Antibody Fv design against a bacterial YCII-related domain-containing protein

The target is a bacterial YCII-related domain-containing protein, whose residues carry no prefix: MPTFITIGYGDEAGYRRLSDERKRAAHARDDELSASGARIGRAGDPIQVRNPDGAGVRVEPGPFLRSTLPIAGFAVIEAEDLDTAIERVSHTPCAMAHGVVEVWPLLP

The starting Fv has heavy (H:) and light (L:) chains, each numbered sequentially: VH: QVQLVQSGAEVKKPGSSVKVSCKASGGSFSDDVVSWVRQAPGQGLEYLGEVGLPFGFTNYNKKFKGRVTITADKSTSTAYMELSSLRSEDTAVYYCARDGSDDPDDNGALSYWGQGTMVTVSS VL: DVVMTQSPLSLPVTLGQPASISCRSSQSLVDDDGDTWLNWFQQRPGQSPRRLIYKVSNRVSGVPDRFSGSGSGTDFTLKISRVEAEDVGVYYCMQFLELLLTFGQGTKLEIK

Predicted structure:
Amino acid sequence: MPTFITIGYGDEAGYRRLSDERKRAAHARDDELSASGARIGRAGDPIQVRNPDGAGVRVEPGPFLRSTLPIAGFAVIEAEDLDTAIERVSHTPCAMAHGVVEVWPLLP
Amino acid sequence: QVQLVQSGAEVKKPGSSVKVSCKASGGSFSDDVVSWVRQAPGQGLEYLGEVGLPFGFTNYNKKFKGRVTITADKSTSTAYMELSSLRSEDTAVYYCARDGSDDPDDNGALSYWGQGTMVTVSS
Amino acid sequence: DVVMTQSPLSLPVTLGQPASISCRSSQSLVDDDGDTWLNWFQQRPGQSPRRLIYKVSNRVSGVPDRFSGSGSGTDFTLKISRVEAEDVGVYYCMQFLELLLTFGQGTKLEIK
């Protein structure tokens, strides 16, 4: 079964504006995904690592990727195809809360 | 029913720090956004910031930049607000507040409030 | 920052008479979906604030129907149709469009 890596971009204002019912439904979808075997986790603080030509490791705090919304979390999900993966994440907190979920097929 | 119980009153000297706790009961703490609001004697409400547990973000009023730290401990269902480098104008009642509602159509912003913690800063 | 300006700041009212409190925001409180994010709070003497109205005009469960909210865009009004003794306190509008939530200065309602 194909594997997908997801990146959740969070809009905290959008989350707070969801009705209480929609908040609960979004969290129930995350619980459902986790119960079905998906690995879901919140993003910690990123660290940039460079080592050009193997000549020395350089470490910088902070994200390399820039977006208008911060990264909130990641998931590893299994789904039959991309359309199924999209459906499975479409009602999760980031997707519902005016954020974004990027769905990246993991190529063999 | 969601209830918020805050730590007791504090008397502090200028230049010190204070950490106020806010213990929650009821509801799901891991889905919470916990806000902090203060009120100087005879004055209006002033928003300090929040910690949003769903995404793990914090957001602070820039007026307090560098002096306010808001954290949460999920294992004890307790949020904290720490204010450093205290000044006499920081004398206020400090409230925690939490989102939530029994009404499914309501977003529930700042629905539940703690009892308030008086912080007095005097030499 | 969204600035919220209330008037009047002090409102003495005779028991049983109507009261009206204005709130103006420095920018529109309407989001991309057309919802308007203006709330009203009441703070009775010696108590924590209590939420009265959300999204301009929706009463929170348990709030008496003598309280009503109206307005659009940047101009909002809280009305009490017949003031009762337990209505004494300070009333705040609050915007919830921008994450750094901001309150009006408060309107102190007192019985004459």

All structures and effects on binding are computed predictions, not measurements.

The first mutant is L:W37->F in CDR-L1, where the tryptophan rests against target R17. With the starting design as the baseline, the change raises predicted affinity. The phenylalanine keeps the R17 contact, L:L101 now meets R16, and H:N107 trades a hydrogen bond to the backbone of R16 for bonds to those of R17 and L18. The smaller ring may let this stretch of the target settle better between the loops. The change is carried forward.

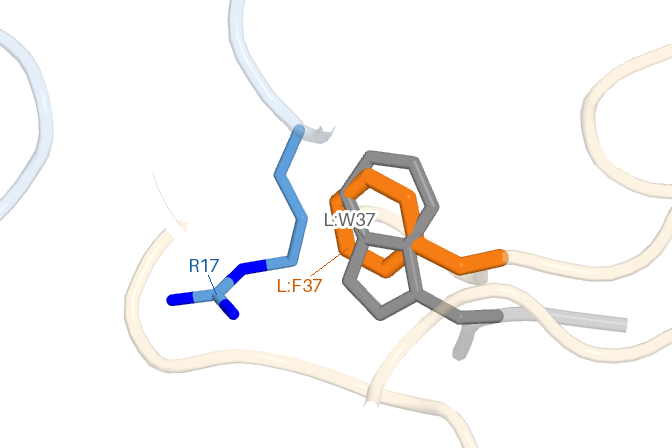
L:W37->F beside target R17, with the old side chain in gray, the new one in orange and the target in blue. Dashes in these pictures mark polar contacts in a single prediction; the text follows the consensus of the predictions, so the two can differ.

H:D106->Y replaces a CDR-H3 aspartate whose main chain hydrogen-bonds to that of target D20. It is predicted to render the Fv far less potent at binding than the best design so far. The tyrosine only grazes R17 and S19, and the D20 bond disappears along with neighboring bonds to E21 and K23. The aspartate probably supports a loop shape that the bulky ring disturbs.

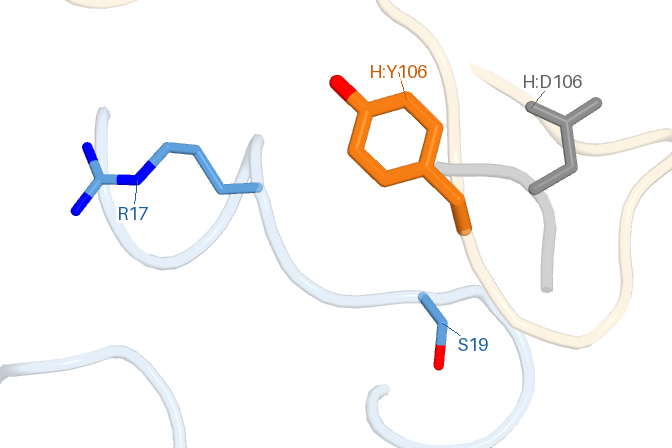
H:D106->Y with target R17 and S19.

The next mutant combines H:P54->Y, at a CDR-H2 proline touching target Y15, with L:F37->W, which restores the tryptophan against R17. Placed in the best design so far, the pair shifts predicted binding unfavorably. The tyrosine reaches target Y15, H27 and P93 and hydrogen-bonds to D30, while H:N107 returns to the R16 backbone. Undoing the earlier gain could account for the loss, so the tyrosine's own effect is unclear.

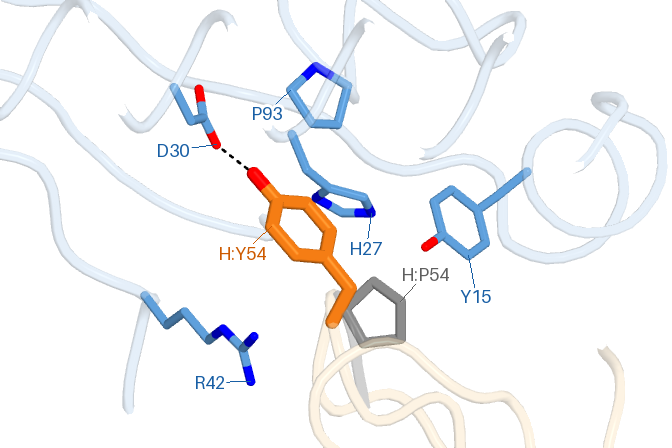
H:P54->Y with target Y15, H27, D30, R42 and P93.

H:F57->N removes a CDR-H2 ring lying on target G10, P70, I71 and A72, and H:D102->Y replaces a CDR-H3 residue that brushes D20 and R24. This mutant is expected to lose affinity relative to the best design so far. The asparagine leaves the ring's patch to hydrogen-bond with E12, and the tyrosine finds no lasting contact. Uncovering that nonpolar patch is a plausible cost, though neither change is tested alone.

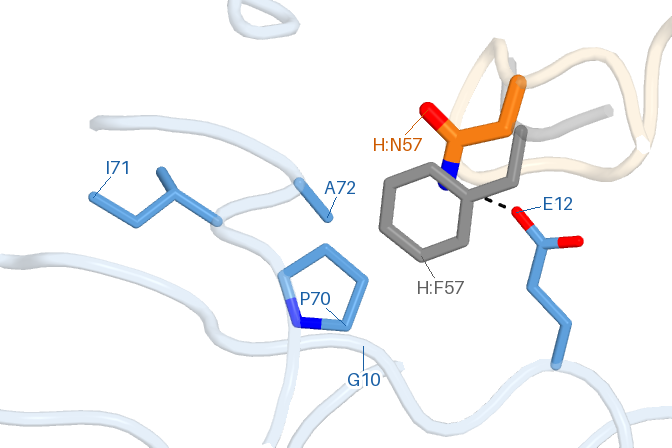
H:F57->N with target G10, E12, P70, I71 and A72.

H:F29->T alters a CDR-H1 residue with no stable target contact, while L:F37->Y adds a hydroxyl to the ring against R17. The Fv with both is a weaker predicted hit than the best design so far. The tyrosine still meets R17 and the threonine stays off the target, so the contacts do not explain the drop.

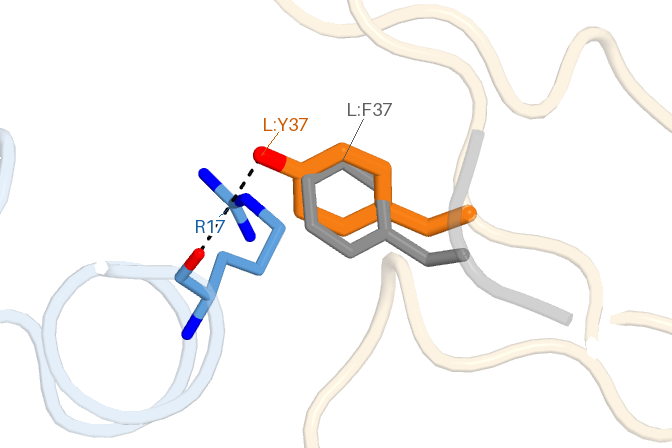
L:F37->Y with target R17.

H:P54->Y, at the proline against target Y15, is now paired with H:P104->Y in CDR-H3, where the proline's backbone hydrogen-bonds to S19, D20 and E21. With the best design so far as the baseline, the pair lowers predicted affinity. H:Y54 again spreads over target Y15, H27 and P93, but H:Y104 merely leans on E21, and H:N107 loses its bonds to R17 and L18. The rigid H:P104 may hold its loop in register, although either change could contribute.

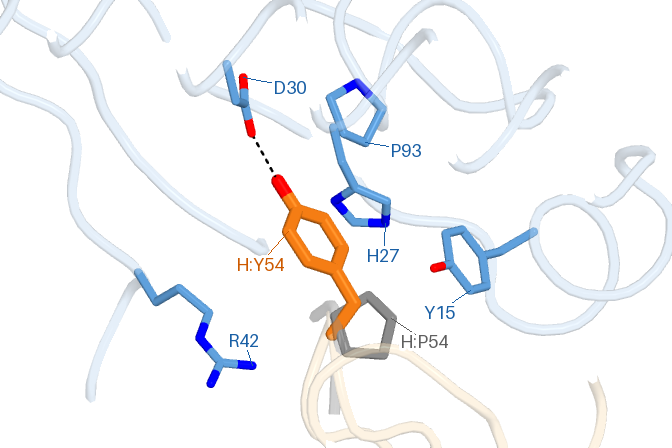
H:P54->Y with target Y15, H27, D30, R42 and P93.

H:V33->F enlarges a CDR-H1 residue touching target R16, and L:F96->S shrinks a CDR-L3 residue in light contact with R16 and R17. Together they shift the modelled binding of the best design so far unfavorably. The new phenylalanine touches both Y15 and R16 and the serine skims R17, while H:F55 loses contact with G10 and D11. The added bulk may displace CDR-H2, or the missing light-chain ring may matter.

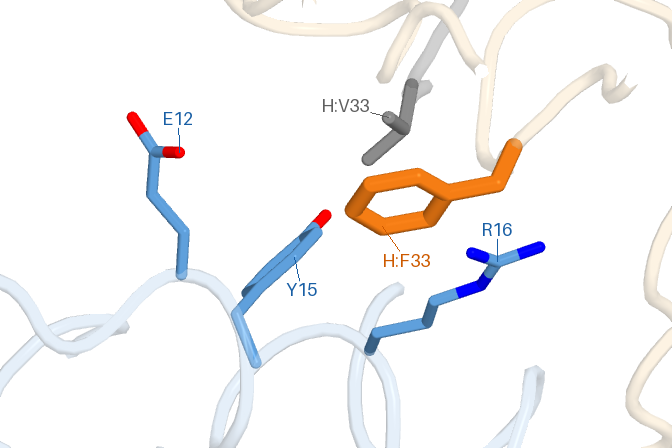
H:V33->F with target E12, Y15 and R16.

H:S28->T, at a CDR-H1 position with no lasting target contact, comes with L:F37->S, which removes the ring against R17. The mutant is predicted to lose affinity compared with the best design so far. The threonine stays off the target, the serine hardly reaches R17, and CDR-H3 loses hydrogen bonds to R17, L18 and E21. L:D32 gains a salt bridge to R17, which hints that charge pairing does not replace the ring's packing.

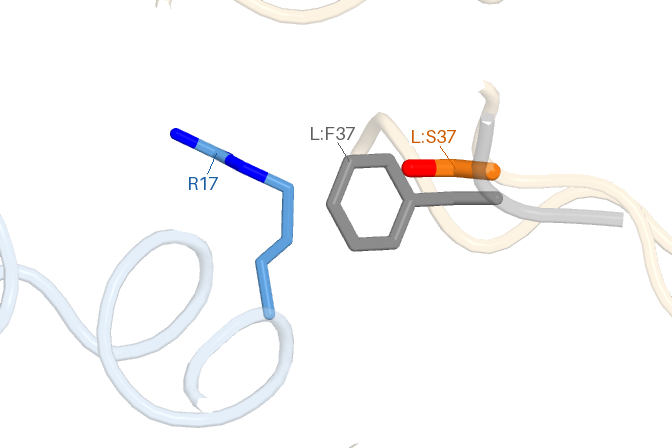
L:F37->S with target R17.

H:D31->H and L:D31->Q replace an aspartate in the first CDR of each chain. The heavy-chain one has no consistent target contact, and the light-chain one forms a salt bridge with R17. The Fv with both changes is a stronger predicted hit than the best design so far. The histidine lies against target H27 and bonds to Y15 through its backbone, while the glutamine both hydrogen-bonds to R17 and lies along it. Close fit may count for more than negative charge here, though the credit cannot be divided. Both changes are kept.

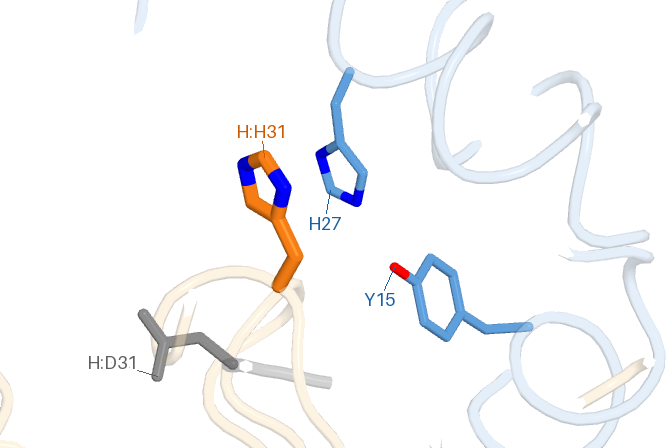
H:D31->H with target Y15 and H27, the old binder overlaid on the new pose.

H:P54->T changes the proline now touching target Y15 and H27, and H:A109->V enlarges a CDR-H3 alanine against R16. Relative to the best design so far, the pair raises computed affinity. The threonine hydrogen-bonds to target Y15 and H27 and reaches P93. The valine stays on R16, which regains contacts with H:V33 and H:Y47. A compact hydroxyl side chain seems to suit the two polar rings, and valine may fill space beside the arginine. Either could drive the gain, and both are carried forward.

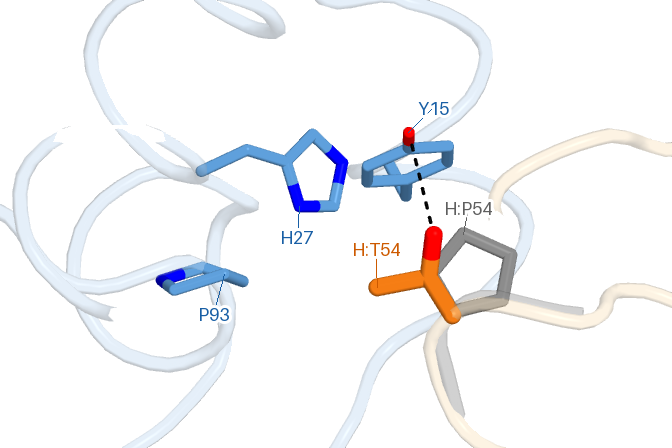
H:P54->T with target Y15, H27 and P93.

L:L97->F replaces a CDR-L3 leucine that touches target R17 and hydrogen-bonds to it through the main chain. It renders the Fv neither more nor less potent in predicted binding. The phenylalanine keeps the hydrogen bond but not the packing, suggesting that the backbone matters most here. The best design so far retains leucine.

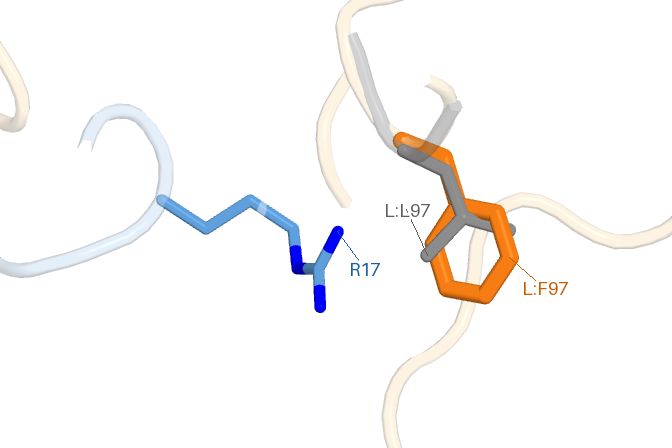
L:L97->F with target R17.

H:F57->Y adds a hydroxyl to the ring on target G10, P70, I71 and A72, and H:D105->Y replaces a CDR-H3 aspartate that grazes S19. Placed in the best design so far, they cause a large unfavorable shift in predicted binding. H:Y57 bonds to the I71 backbone but leaves G10, H:Y105 only brushes S19 and E21, and H:P104 loses its bond to D20. A disturbed CDR-H3 is possible, but these modest differences do not fully explain so large a loss.

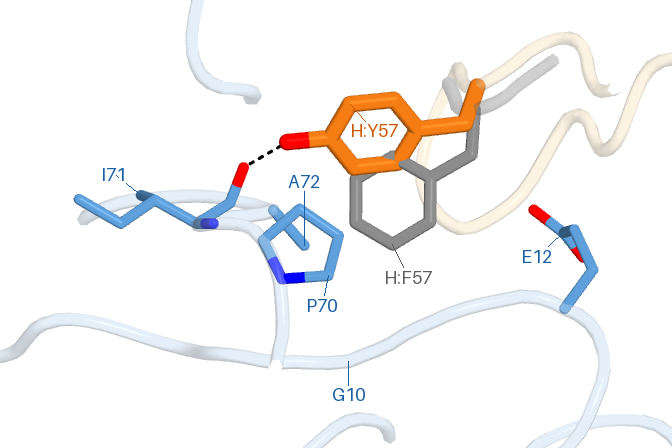
H:F57->Y with target G10, E12, P70, I71 and A72.

H:F55->R replaces a CDR-H2 ring nestled among target G10, D11, E12, Y15, A72, P93 and C94, and H:G56->H adds a side chain where glycine just reaches R42. The mutant is expected to lose a great deal of affinity against the best design so far. The arginine forms a salt bridge with target E12 and touches Y15 and H27, and the histidine meets R42, but most of the ring's contacts vanish. A charged, flexible side chain probably fills this pocket poorly, and losing glycine may also strain the loop.

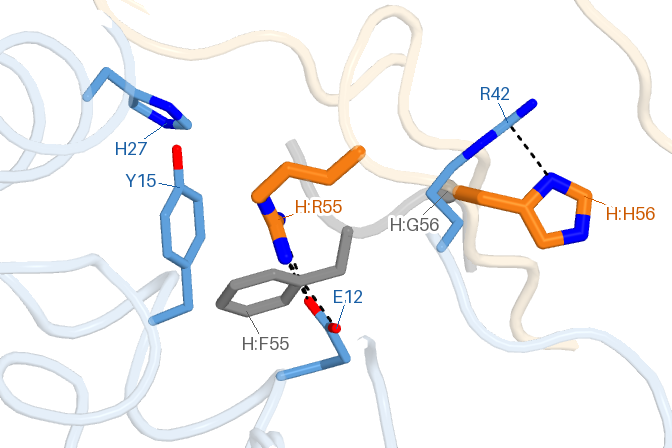
H:F55->R and H:G56->H with target E12, Y15, H27 and R42, the old binder overlaid on the new pose.

H:V109->D puts an acid where valine rests against target R16. The resulting Fv is a weaker predicted hit than the best design so far. Despite its opposite charge, the aspartate makes no stable contact with the target. R16 already pairs with H:E50 and H:D99, so a third acid likely offers less than the nonpolar contact that alanine or valine provides.

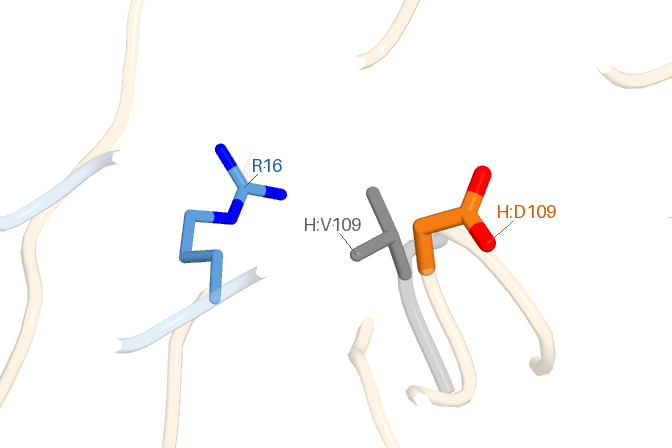
H:V109->D with target R16.

H:D99->N neutralizes the CDR-H3 aspartate that forms a salt bridge with target R16. With the best design so far as the baseline, it sharply lowers predicted affinity. The asparagine makes only slight contact with R16, which also loses its hydrogen bond to H:S35 and its contact with H:V33. Since the two side chains are similar in size, the charge is probably what anchors the arginine.

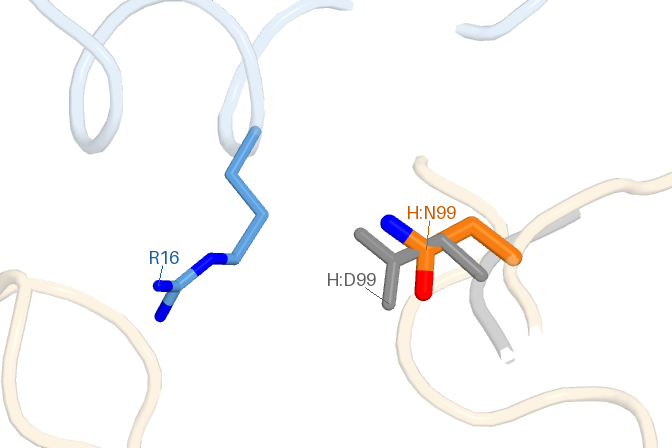
H:D99->N with target R16.

The best design overall carries H:D31->H, H:P54->T, H:A109->V, L:D31->Q and L:W37->F. It has a confidently modelled interface and is predicted to bind far better than the starting Fv.

Its sequence is: VH: QVQLVQSGAEVKKPGSSVKVSCKASGGSFSHDVVSWVRQAPGQGLEYLGEVGLTFGFTNYNKKFKGRVTITADKSTSTAYMELSSLRSEDTAVYYCARDGSDDPDDNGVLSYWGQGTMVTVSS VL: DVVMTQSPLSLPVTLGQPASISCRSSQSLVQDDGDTFLNWFQQRPGQSPRRLIYKVSNRVSGVPDRFSGSGSGTDFTLKISRVEAEDVGVYYCMQFLELLLTFGQGTKLEIK

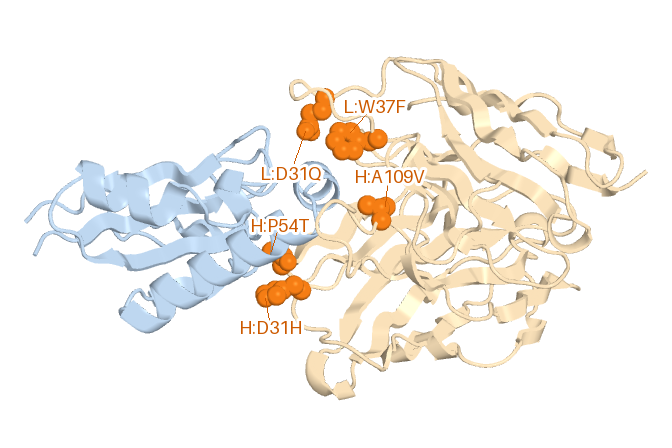
The final complex, with the target in pale blue, the Fv in pale orange and the side chains that differ from the start as orange spheres.

The predictions favor a binder that encloses target R16 and R17 in different ways. R16 takes negative charge from H:D99 and H:E50, hydrogen bonds from H:S35 and H:Y47, and small nonpolar neighbors at H:33 and H:109. R17 does best with phenylalanine at L:37 and accepts a neutral glutamine at L:31. In CDR-H2, the favored designs keep phenylalanines at H:55 and H:57 over the surface around target G10, A72 and P93. Threonine at H:54 and histidine at H:31 sit against target H27, each having arrived with a second change. H:P104, H:D106 and H:N107 supply hydrogen bonds along the target from R17 to K23.

The predictions argue against neutralizing H:D99, adding an acid at H:109 or placing tyrosine at H:106. With less certainty, because the changes come in pairs, they also disfavor tyrosines at H:102, H:104 and H:105, large rings at H:33 or H:54, and polar replacements for H:F55 or H:F57. A new salt bridge or hydrogen bond generally does not make up for lost ring packing or a broken backbone network.